Biochemist: The target is the Regulatory GntR family protein from Microbispora fusca, and the starting binder is an antibody Fv. Residues are numbered straight along each chain.
Target sequence: MATNTAGMAPFERIAEDLRQRIRSGALQKGDKLPSYRDLANTHNVAPMTAQKAVQLLVSEGLAVSRSPLGSFVSESWETAKAPVTVEQLASELATLRERVERLEGRLP
Starting heavy and light chains: VH: QVQLQQSGTELKKPGASVKISCKATGYSITFYAMEWIKQRPGHGLEWIGEIDPGVGIINYNENFKGKATFTANTSSNTVYMQLSSLTSEDSAVYYCARTDGDDILDYWGQGTLVTVSA VL: DIVMTQSQKFMSTSVGDRVSVTCKASQNIGRFLAWYQEKPGQSPKTLIYSTSNRHSGVPDRFTGSASGTDFTLTITNVQSEDLAEYFCQQNYNYPLTFGGGTKLEIK

Computed backbone of the complex, before any changes:
Amino acid sequence: MATNTAGMAPFERIAEDLRQRIRSGALQKGDKLPSYRDLANTHNVAPMTAQKAVQLLVSEGLAVSRSPLGSFVSESWETAKAPVTVEQLASELATLRERVERLEGRLP
Amino acid sequence: QVQLQQSGTELKKPGASVKISCKATGYSITFYAMEWIKQRPGHGLEWIGEIDPGVGIINYNENFKGKATFTANTSSNTVYMQLSSLTSEDSAVYYCARTDGDDILDYWGQGTLVTVSA
Amino acid sequence: DIVMTQSQKFMSTSVGDRVSVTCKASQNIGRFLAWYQEKPGQSPKTLIYSTSNRHSGVPDRFTGSASGTDFTLTITNVQSEDLAEYFCQQNYNYPLTFGGGTKLEIK
């Protein structure tokens, strides 16, 4: 089932795809994440965009960077920080509503 | 209307610090990254780095690590750049610019002139 | 770092002419190239993104193209308001890098 990613930046959509693969077990503890180039090709984005997606997973504790070897699923990802708070989610929903209303011509 | 309003001209002595603000109107800074760009006459444009306040990611150009520090205040919808240990090489116009969700610099601030002289 | 080279620092043209501003990348950057316009006394504005896509409100007389690592901004039917400096910029890899700029003079 596709996750609703409307309104997400490209790097956020890539991060969400990787999170789902970790949660589902398609990527297991200690597995190497796809390279930036592979992610970029798969998602039709620049390598810097893929790098930002992986940086987000590292900041959340779902992945660890082991330069120059690459990035890997954290051995302790189950205790990792949640990717969003209720407060953050509420703020982003308000902004998204604002953007939709502008597209529909209801706000300037 | 998306607008980026930067703080005004700064006159500084070597060794001082400066903090430049970039206030966004027309959108929430938590939705887009903000880029910082340096422009010196005859030297073109140089990317300093970016901050994405919504996701807490900051990337610095290696040449500006230790020189530039980015912060944000989401309640005032404002992004800041602090430049430390100023030298004459830091005299420039500094721009903030928004990165669109499709990796496009779509809106630019008006620029902030920083002049460093003894 | 990816070096973006605009070999023409100054160009002069006349209203109604066709002019091409060029930019070369030091490596393959795919389509991840943008063009910006900086008019005198104004901050830059986005003209072209992803090599050939016009930003909203940009007249169709501005077109972008590429051959390998050589990128071109073409302005047809040049207007007096096109007096500006034009910059290319890659958003393929960190750090983001810009060309040195091309100042277009009219007359």

Structural biologist: Every structure and every binding verdict here is computed; no experiment stands behind any of it.

Biochemist: Step one makes two changes together: heavy Ile57 to Asp, in CDR-H2, and light Tyr94 to Ile, in CDR-L3. Does predicted binding survive them intact?

Structural biologist: No, it weakens by a large margin, so the starting design remains the current lead. In that design, heavy Ile57 rests against target Gln55 and Leu56, while light Tyr94 covers target Met48 and Gln51. The model doesn't place the variant reliably, so its new contacts can't be read. A plausible reason is that Asp puts a charge where a greasy side chain met Leu56, while Ile gives up the aromatic ring at 94. The two losses can't be separated.

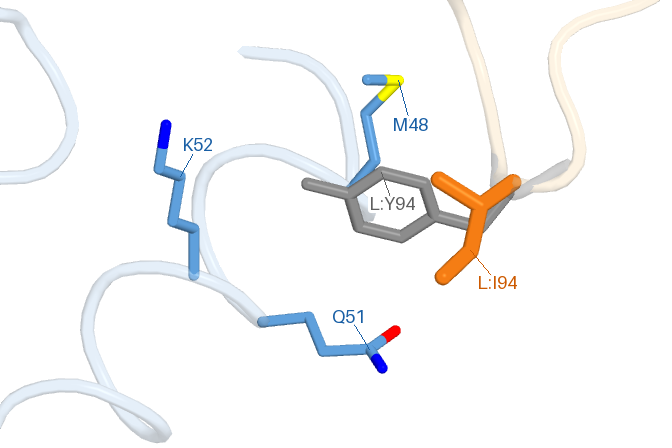
Light Tyr94 to Ile, laid onto the earlier design's pose, with the old side chain in gray, the new one in orange and target Met48, Gln51 and Lys52 in blue. Here and below, any dashes link polar atoms that lie close in one sampled model; some don't hold up in repeat predictions, and the text doesn't count them.

Biochemist: Step two changes heavy Gly101 to Tyr, in CDR-H3, and light Tyr92 to Trp, in CDR-L3. Up, down or flat for predicted binding?

Structural biologist: Up, and both changes are carried forward. Heavy Gly101 has no side chain to offer and only grazes target Ala9 and Pro10; Tyr101 lies firmly against both. Light Tyr92 sits on target Pro47, and Trp92 covers Ala46 as well. The hydrogen bond between the backbones of light residue 92 and target Met48 survives. The binder also shifts, costing heavy Val55 its contact with target Leu56 and heavy Asp103 its hydrogen bond to target Thr49. The added aromatic surface probably outweighs those losses, though the pair can't be split.

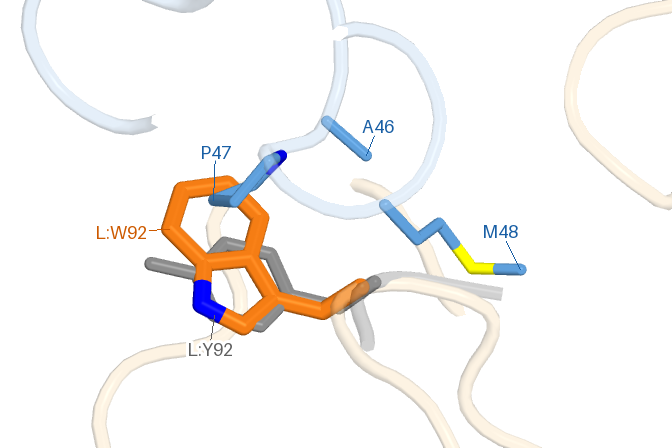
Light Tyr92 to Trp, shown with target Ala46, Pro47 and Met48.

Biochemist: Step three, on that new lead, pairs light Phe32 to Tyr, in CDR-L1, with light Tyr94 to Phe. One gains a hydroxyl and the other loses one. What is the expected binding outcome?

Structural biologist: Probably diminished binding, so neither change is kept. Light Phe32 nestles against target Val45 and Ala46, and light Tyr94 still covers Met48 and Gln51. The variant's own pose is too uncertain to show what replaces those contacts. One possibility is that the hydroxyl of Tyr32 sits poorly against the nonpolar side chains of Val45 and Ala46, but this step alone can't say which change does the harm.

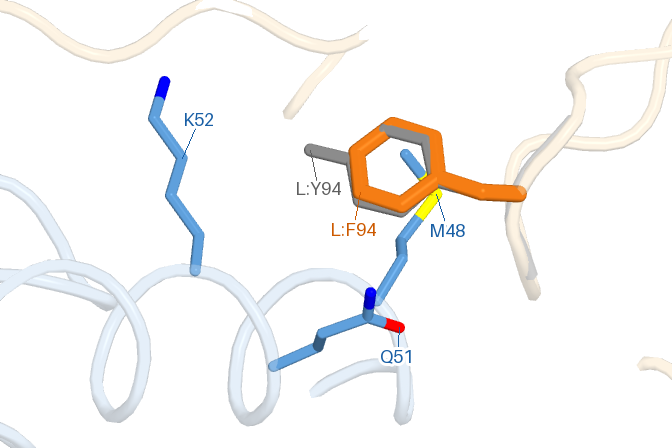
Light Tyr94 to Phe, laid onto the earlier design's pose, with target Met48, Gln51 and Lys52.

Biochemist: Step four is a single change, heavy Thr99 to Lys, in CDR-H3. Does predicted binding hold up?

Structural biologist: Yes, and it improves, so Lys99 joins the current lead. The local contacts explain little of this. Thr99 has no lasting contact with the target, and Lys99 only brushes Met48. The binder shifts again, and heavy Val55 regains its place on target Leu56. That recovered nonpolar contact may contribute to the gain, but the benefit of the lysine itself remains unclear.

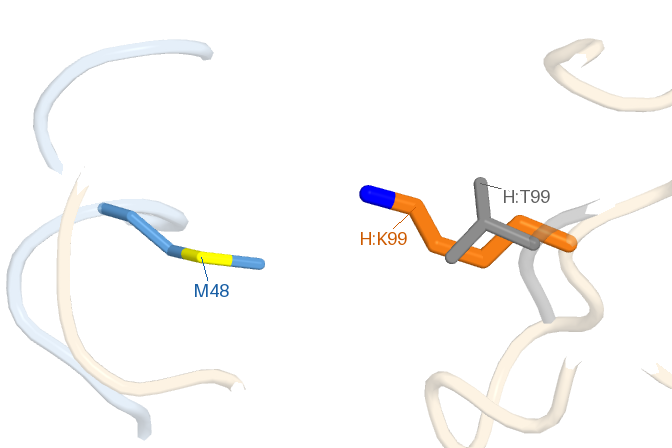
Heavy Thr99 to Lys, shown with target Met48.

Biochemist: Step five replaces heavy Ile58 with Ser, in CDR-H2. Up, down or flat?

Structural biologist: Down, and the predicted drop is large; Ile58 stays. The size of it is surprising, because Ile58 makes only slight contact with target Gln55. With Ser there, the model no longer settles on a dependable arrangement. Ser is smaller and more polar, so the change may disturb the loop itself, but the contacts don't establish that.

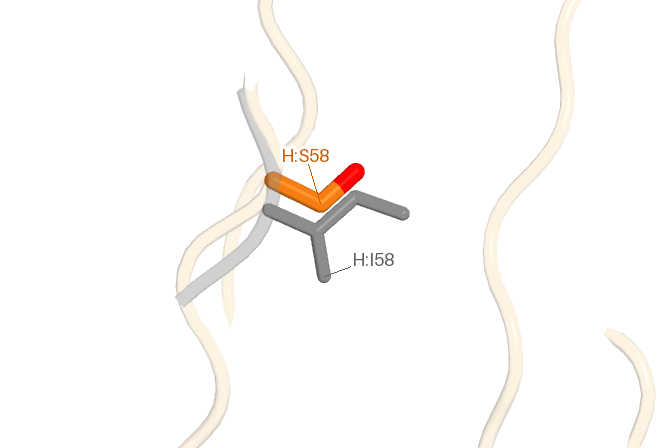
Heavy Ile58 to Ser, with no target residue close enough to be drawn.

Biochemist: Step six trims two side chains: heavy Ile57 to Val and light Tyr94 to Val. The first is a mild change, the second less so. What is the expected outcome?

Structural biologist: Probably much diminished binding, and the current lead is unchanged. Heavy Ile57 now touches target Lys52 as well as Gln55 and Leu56, and light Tyr94 keeps Met48 and Gln51. The variant's contacts can't be trusted. Val is greasy like Ile but shorter, so it may fill the space at 57 less well; at 94, Val lacks the ring and much of the reach of Tyr. Again, the blame can't be divided.

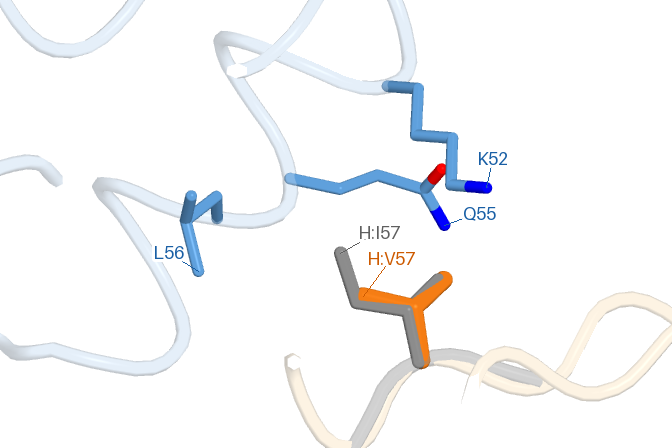
Heavy Ile57 to Val, laid onto the earlier design's pose, with target Lys52, Gln55 and Leu56.

Biochemist: Step seven works within CDR-L3: light Asn91 to Tyr and light Leu96 to Ala. Does predicted binding survive the pair?

Structural biologist: Yes, and it improves, so both enter the current lead. The altered residues don't show why. Tyr91 grazes target Ala46 and Met48 just as Asn91 did, and Ala96, being smaller, has less hold on Met48 than Leu96 had. The gains lie elsewhere: heavy Asp103 recovers its hydrogen bond to target Thr49, and the side chain of light Arg31 forms one to the backbone of target Asn44. Heavy Tyr101 gives up Pro10. Those two polar contacts may account for the improvement, but neither change can be credited alone.

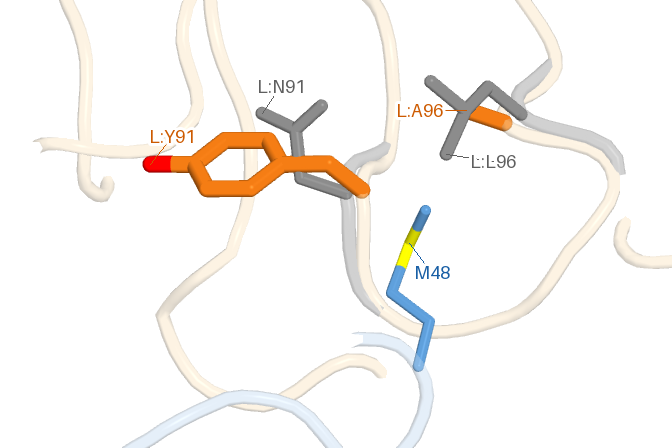
Light Asn91 to Tyr and light Leu96 to Ala, with the old binder laid onto the new pose and target Met48 shown.

Biochemist: Step eight changes heavy Tyr32 to Trp, in CDR-H1. Up, down or flat?

Structural biologist: Down, so Tyr32 is retained. In this lead it lies just within reach of target Arg106, and Trp32 makes no lasting contact with the target at all. Trp is aromatic too, so a ring alone doesn't seem to be enough here; its greater bulk may fit less well. The lost contact is small, and it explains the result only in part.

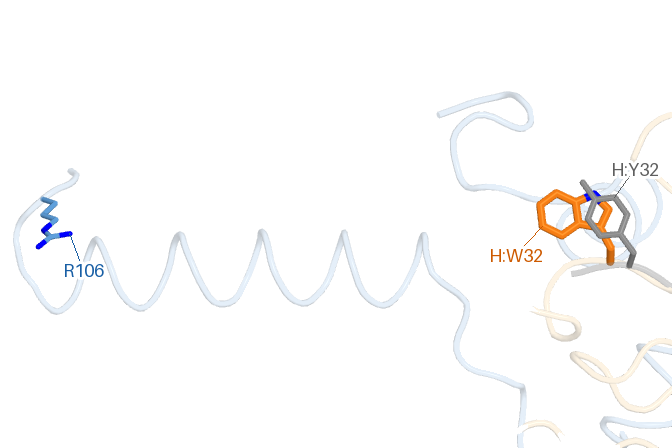
Heavy Tyr32 to Trp, shown with target Arg106.

Biochemist: Step nine alters two acids on the heavy chain: Asp52 to Asn, in CDR-H2, and Asp103 to Gly, in CDR-H3. What should we expect of binding?

Structural biologist: Probably far weaker binding, and both acids stay. Heavy Asp52 forms a salt bridge with target Lys52, and heavy Asp103 hydrogen-bonds to target Thr49. Asn has no charge to pair with the lysine, and Gly has no side chain to reach the threonine. That fits the predicted loss, although the variant's pose is uncertain and the two effects are mixed.

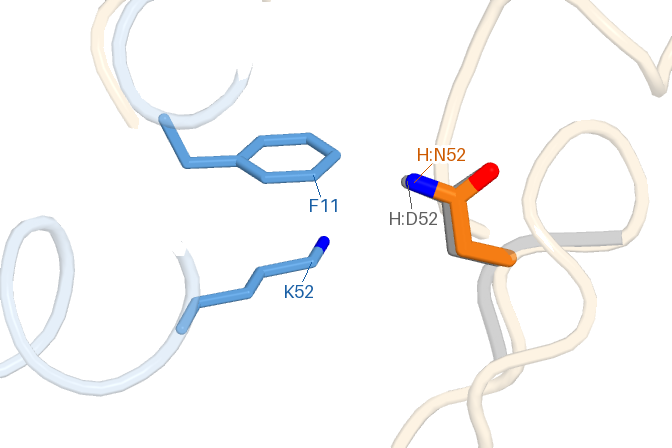
Heavy Asp52 to Asn, laid onto the earlier design's pose, with target Phe11 and Lys52.

Biochemist: Step ten combines heavy Asn59 to Ser, in CDR-H2, with light Tyr94 to Asn. Is predicted binding kept?

Structural biologist: No, it falls sharply, and the current lead stands. This time the new contacts can be read. Heavy Asn59 hydrogen-bonds to target Gln55, whereas Ser59 only skims it. Light Tyr94 covers Met48 and Gln51, whereas Asn94 keeps Met48 alone. Both replacements are smaller, which probably explains the thinner contact, but their shares of the loss are unknown.

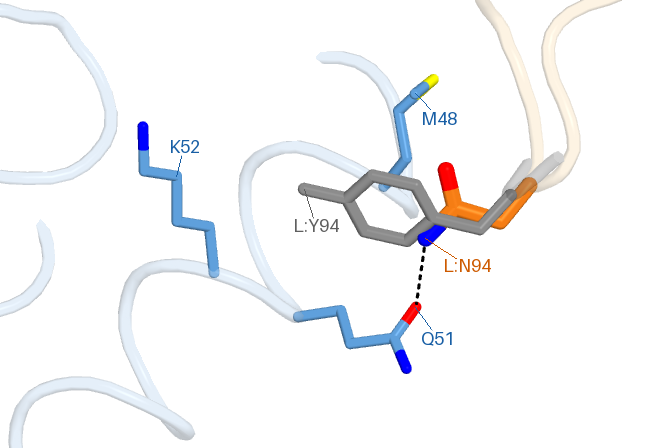
Light Tyr94 to Asn, shown with target Met48, Gln51 and Lys52.

Biochemist: Step eleven returns to light Phe32, changing it to Ile. It's still greasy, but no longer aromatic. Up, down or flat?

Structural biologist: Down, and by a wide margin in the prediction, so Phe32 remains. It touches both Val45 and Ala46 on the target, while Ile32 keeps only Ala46. The neighbouring light Arg31 also loses its hydrogen bond to the backbone of Asn44. Being nonpolar is evidently not sufficient; the broad ring of Phe probably covers this patch better.

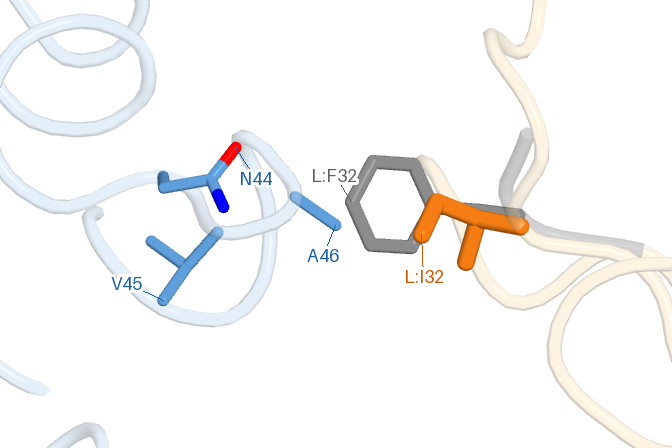
Light Phe32 to Ile, shown with target Asn44, Val45 and Ala46.

Biochemist: Step twelve puts another acid near target Lys52: heavy Ala33 to Asp, in CDR-H1, together with light Tyr94 to Phe. What is the likely outcome?

Structural biologist: Probably diminished binding, so neither is adopted. Asp33 does form a salt bridge with target Lys52, where Ala33 made only slight contact. But heavy Glu50 loses its own salt bridge to that lysine, and heavy Asp103 loses Thr49. Heavy Tyr101 regains Pro10, and Phe94 holds Met48 and Gln51 as Tyr94 did. The new acid seems to replace an existing charge pair rather than add to it.

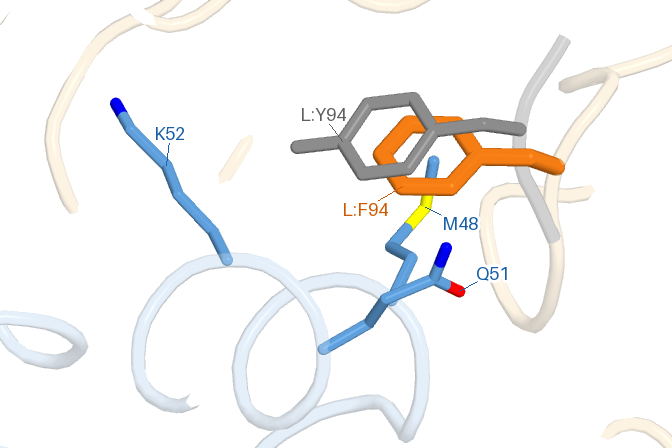
Light Tyr94 to Phe, shown with target Met48, Gln51 and Lys52.

Biochemist: Step thirteen tests light Tyr94 to Phe by itself, on the same lead. Does predicted binding come through intact?

Structural biologist: Yes, intact, but with no real gain, so the lead keeps Tyr94. Phe94 stays on Met48 and Gln51 and adds Lys52. Elsewhere, small gains and losses accompany it: heavy Tyr101 picks up Pro10, but heavy Lys99 comes near target Lys52, and those like charges should repel. The ring seems to matter more than the hydroxyl. This also points to Ala33 to Asp as the likely source of the loss in step twelve.

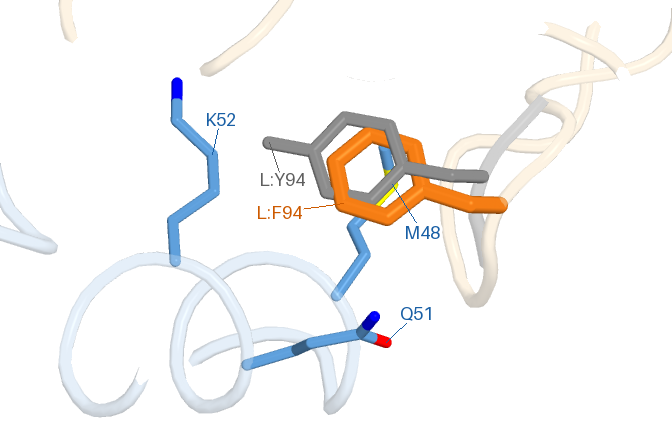
Light Tyr94 to Phe as a single change, shown with target Met48, Gln51 and Lys52.

Biochemist: Step fourteen tries heavy Tyr32 to Thr. Up, down or flat?

Structural biologist: Down, and Tyr32 stays. Thr32 has no lasting contact with the target, so the light touch on Arg106 disappears, as it did with Trp. Heavy Tyr101 also lets go of target Met8. Thr is much smaller than Tyr and has no ring, which may leave this edge of the interface less well supported.

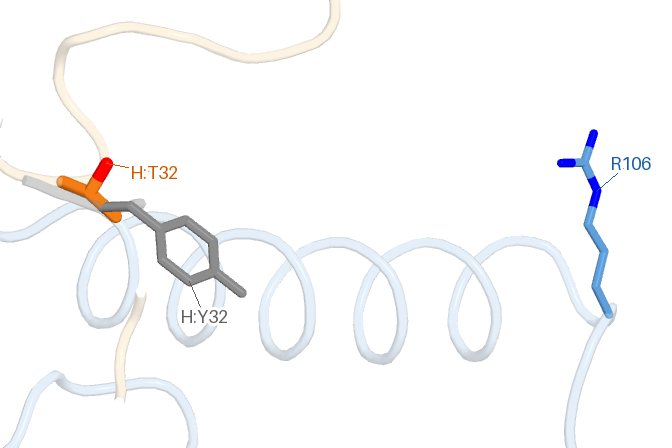
Heavy Tyr32 to Thr, shown with target Arg106.

Biochemist: Step fifteen changes heavy Phe31 to Trp, in CDR-H1, and heavy Ile57 to Glu. Glu could in principle pair with target Lys52. What is the expected effect on binding?

Structural biologist: Probably a severe loss, so the lead is unchanged. Heavy Phe31 has no lasting contact in this lead, whereas heavy Ile57 touches Lys52, Gln55 and Leu56. The variant's pose is unreliable. Glu's charge is probably a poor match for Leu56, even with a lysine nearby, but the Trp change can't be cleared of blame.

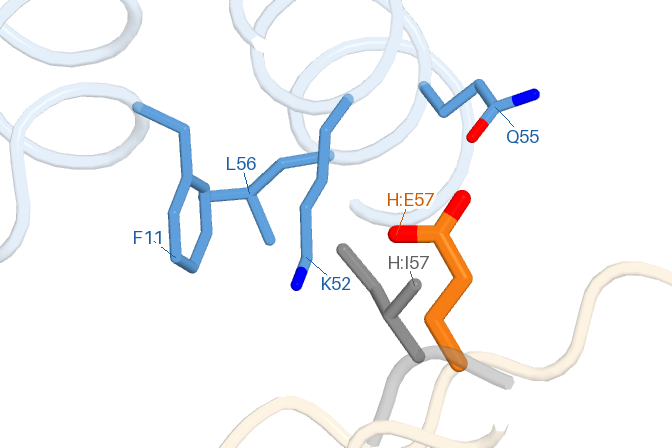
Heavy Ile57 to Glu, shown with target Phe11, Lys52, Gln55 and Leu56.

Biochemist: So which design comes out best overall?

Structural biologist: The lead from step seven, predicted to bind far better than the start, with moderate confidence in its interface. It carries heavy Lys99 and Tyr101, and light Tyr91, Trp92 and Ala96.
Best design, heavy and light chains: VH: QVQLQQSGTELKKPGASVKISCKATGYSITFYAMEWIKQRPGHGLEWIGEIDPGVGIINYNENFKGKATFTANTSSNTVYMQLSSLTSEDSAVYYCARKDYDDILDYWGQGTLVTVSA VL: DIVMTQSQKFMSTSVGDRVSVTCKASQNIGRFLAWYQEKPGQSPKTLIYSTSNRHSGVPDRFTGSASGTDFTLTITNVQSEDLAEYFCQQYWNYPATFGGGTKLEIK

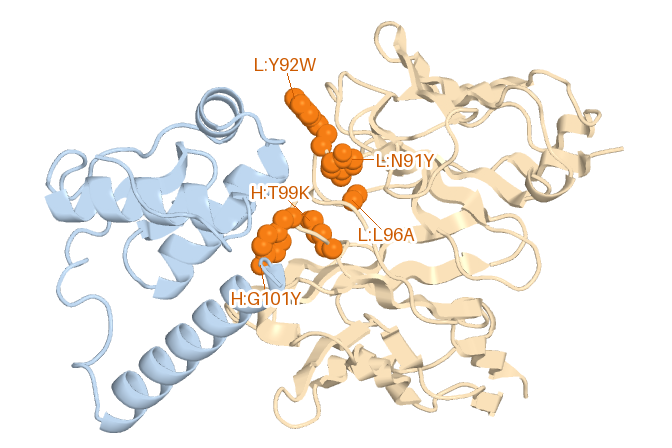
The whole complex, with the target in pale blue, the binder in pale orange and the side chains that differ from the start as orange spheres.

Biochemist: What does this target want from a binder, then?

Structural biologist: The predictions favor aromatic side chains from the light chain over target residues 45 to 51. Keep Phe at light 32, since Ile fails alone and Tyr fails in a pair. Keep Tyr or Phe at light 94; Ile, Val and Asn all appear in losing pairs. Trp at light 92 and Tyr at heavy 101 arrive together in a winning pair, so favor both without ranking them.

Biochemist: And the heavy chain around target Lys52?

Structural biologist: Keep the acids at heavy 50 and 52 facing that lysine, and avoid adding one at heavy 33. Ile suits heavy 57, beside Leu56; Asp, Glu and Val all lose there, though always with a partner change. Hold Ile at heavy 58, where Ser alone is very costly, and Tyr at heavy 32, where Trp and Thr both lose. Asn at heavy 59 and Asp at heavy 103 supply hydrogen bonds to Gln55 and Thr49, and replacing them looks risky, though each was tested only in a pair. Lys at heavy 99 helps for reasons the contacts don't reveal.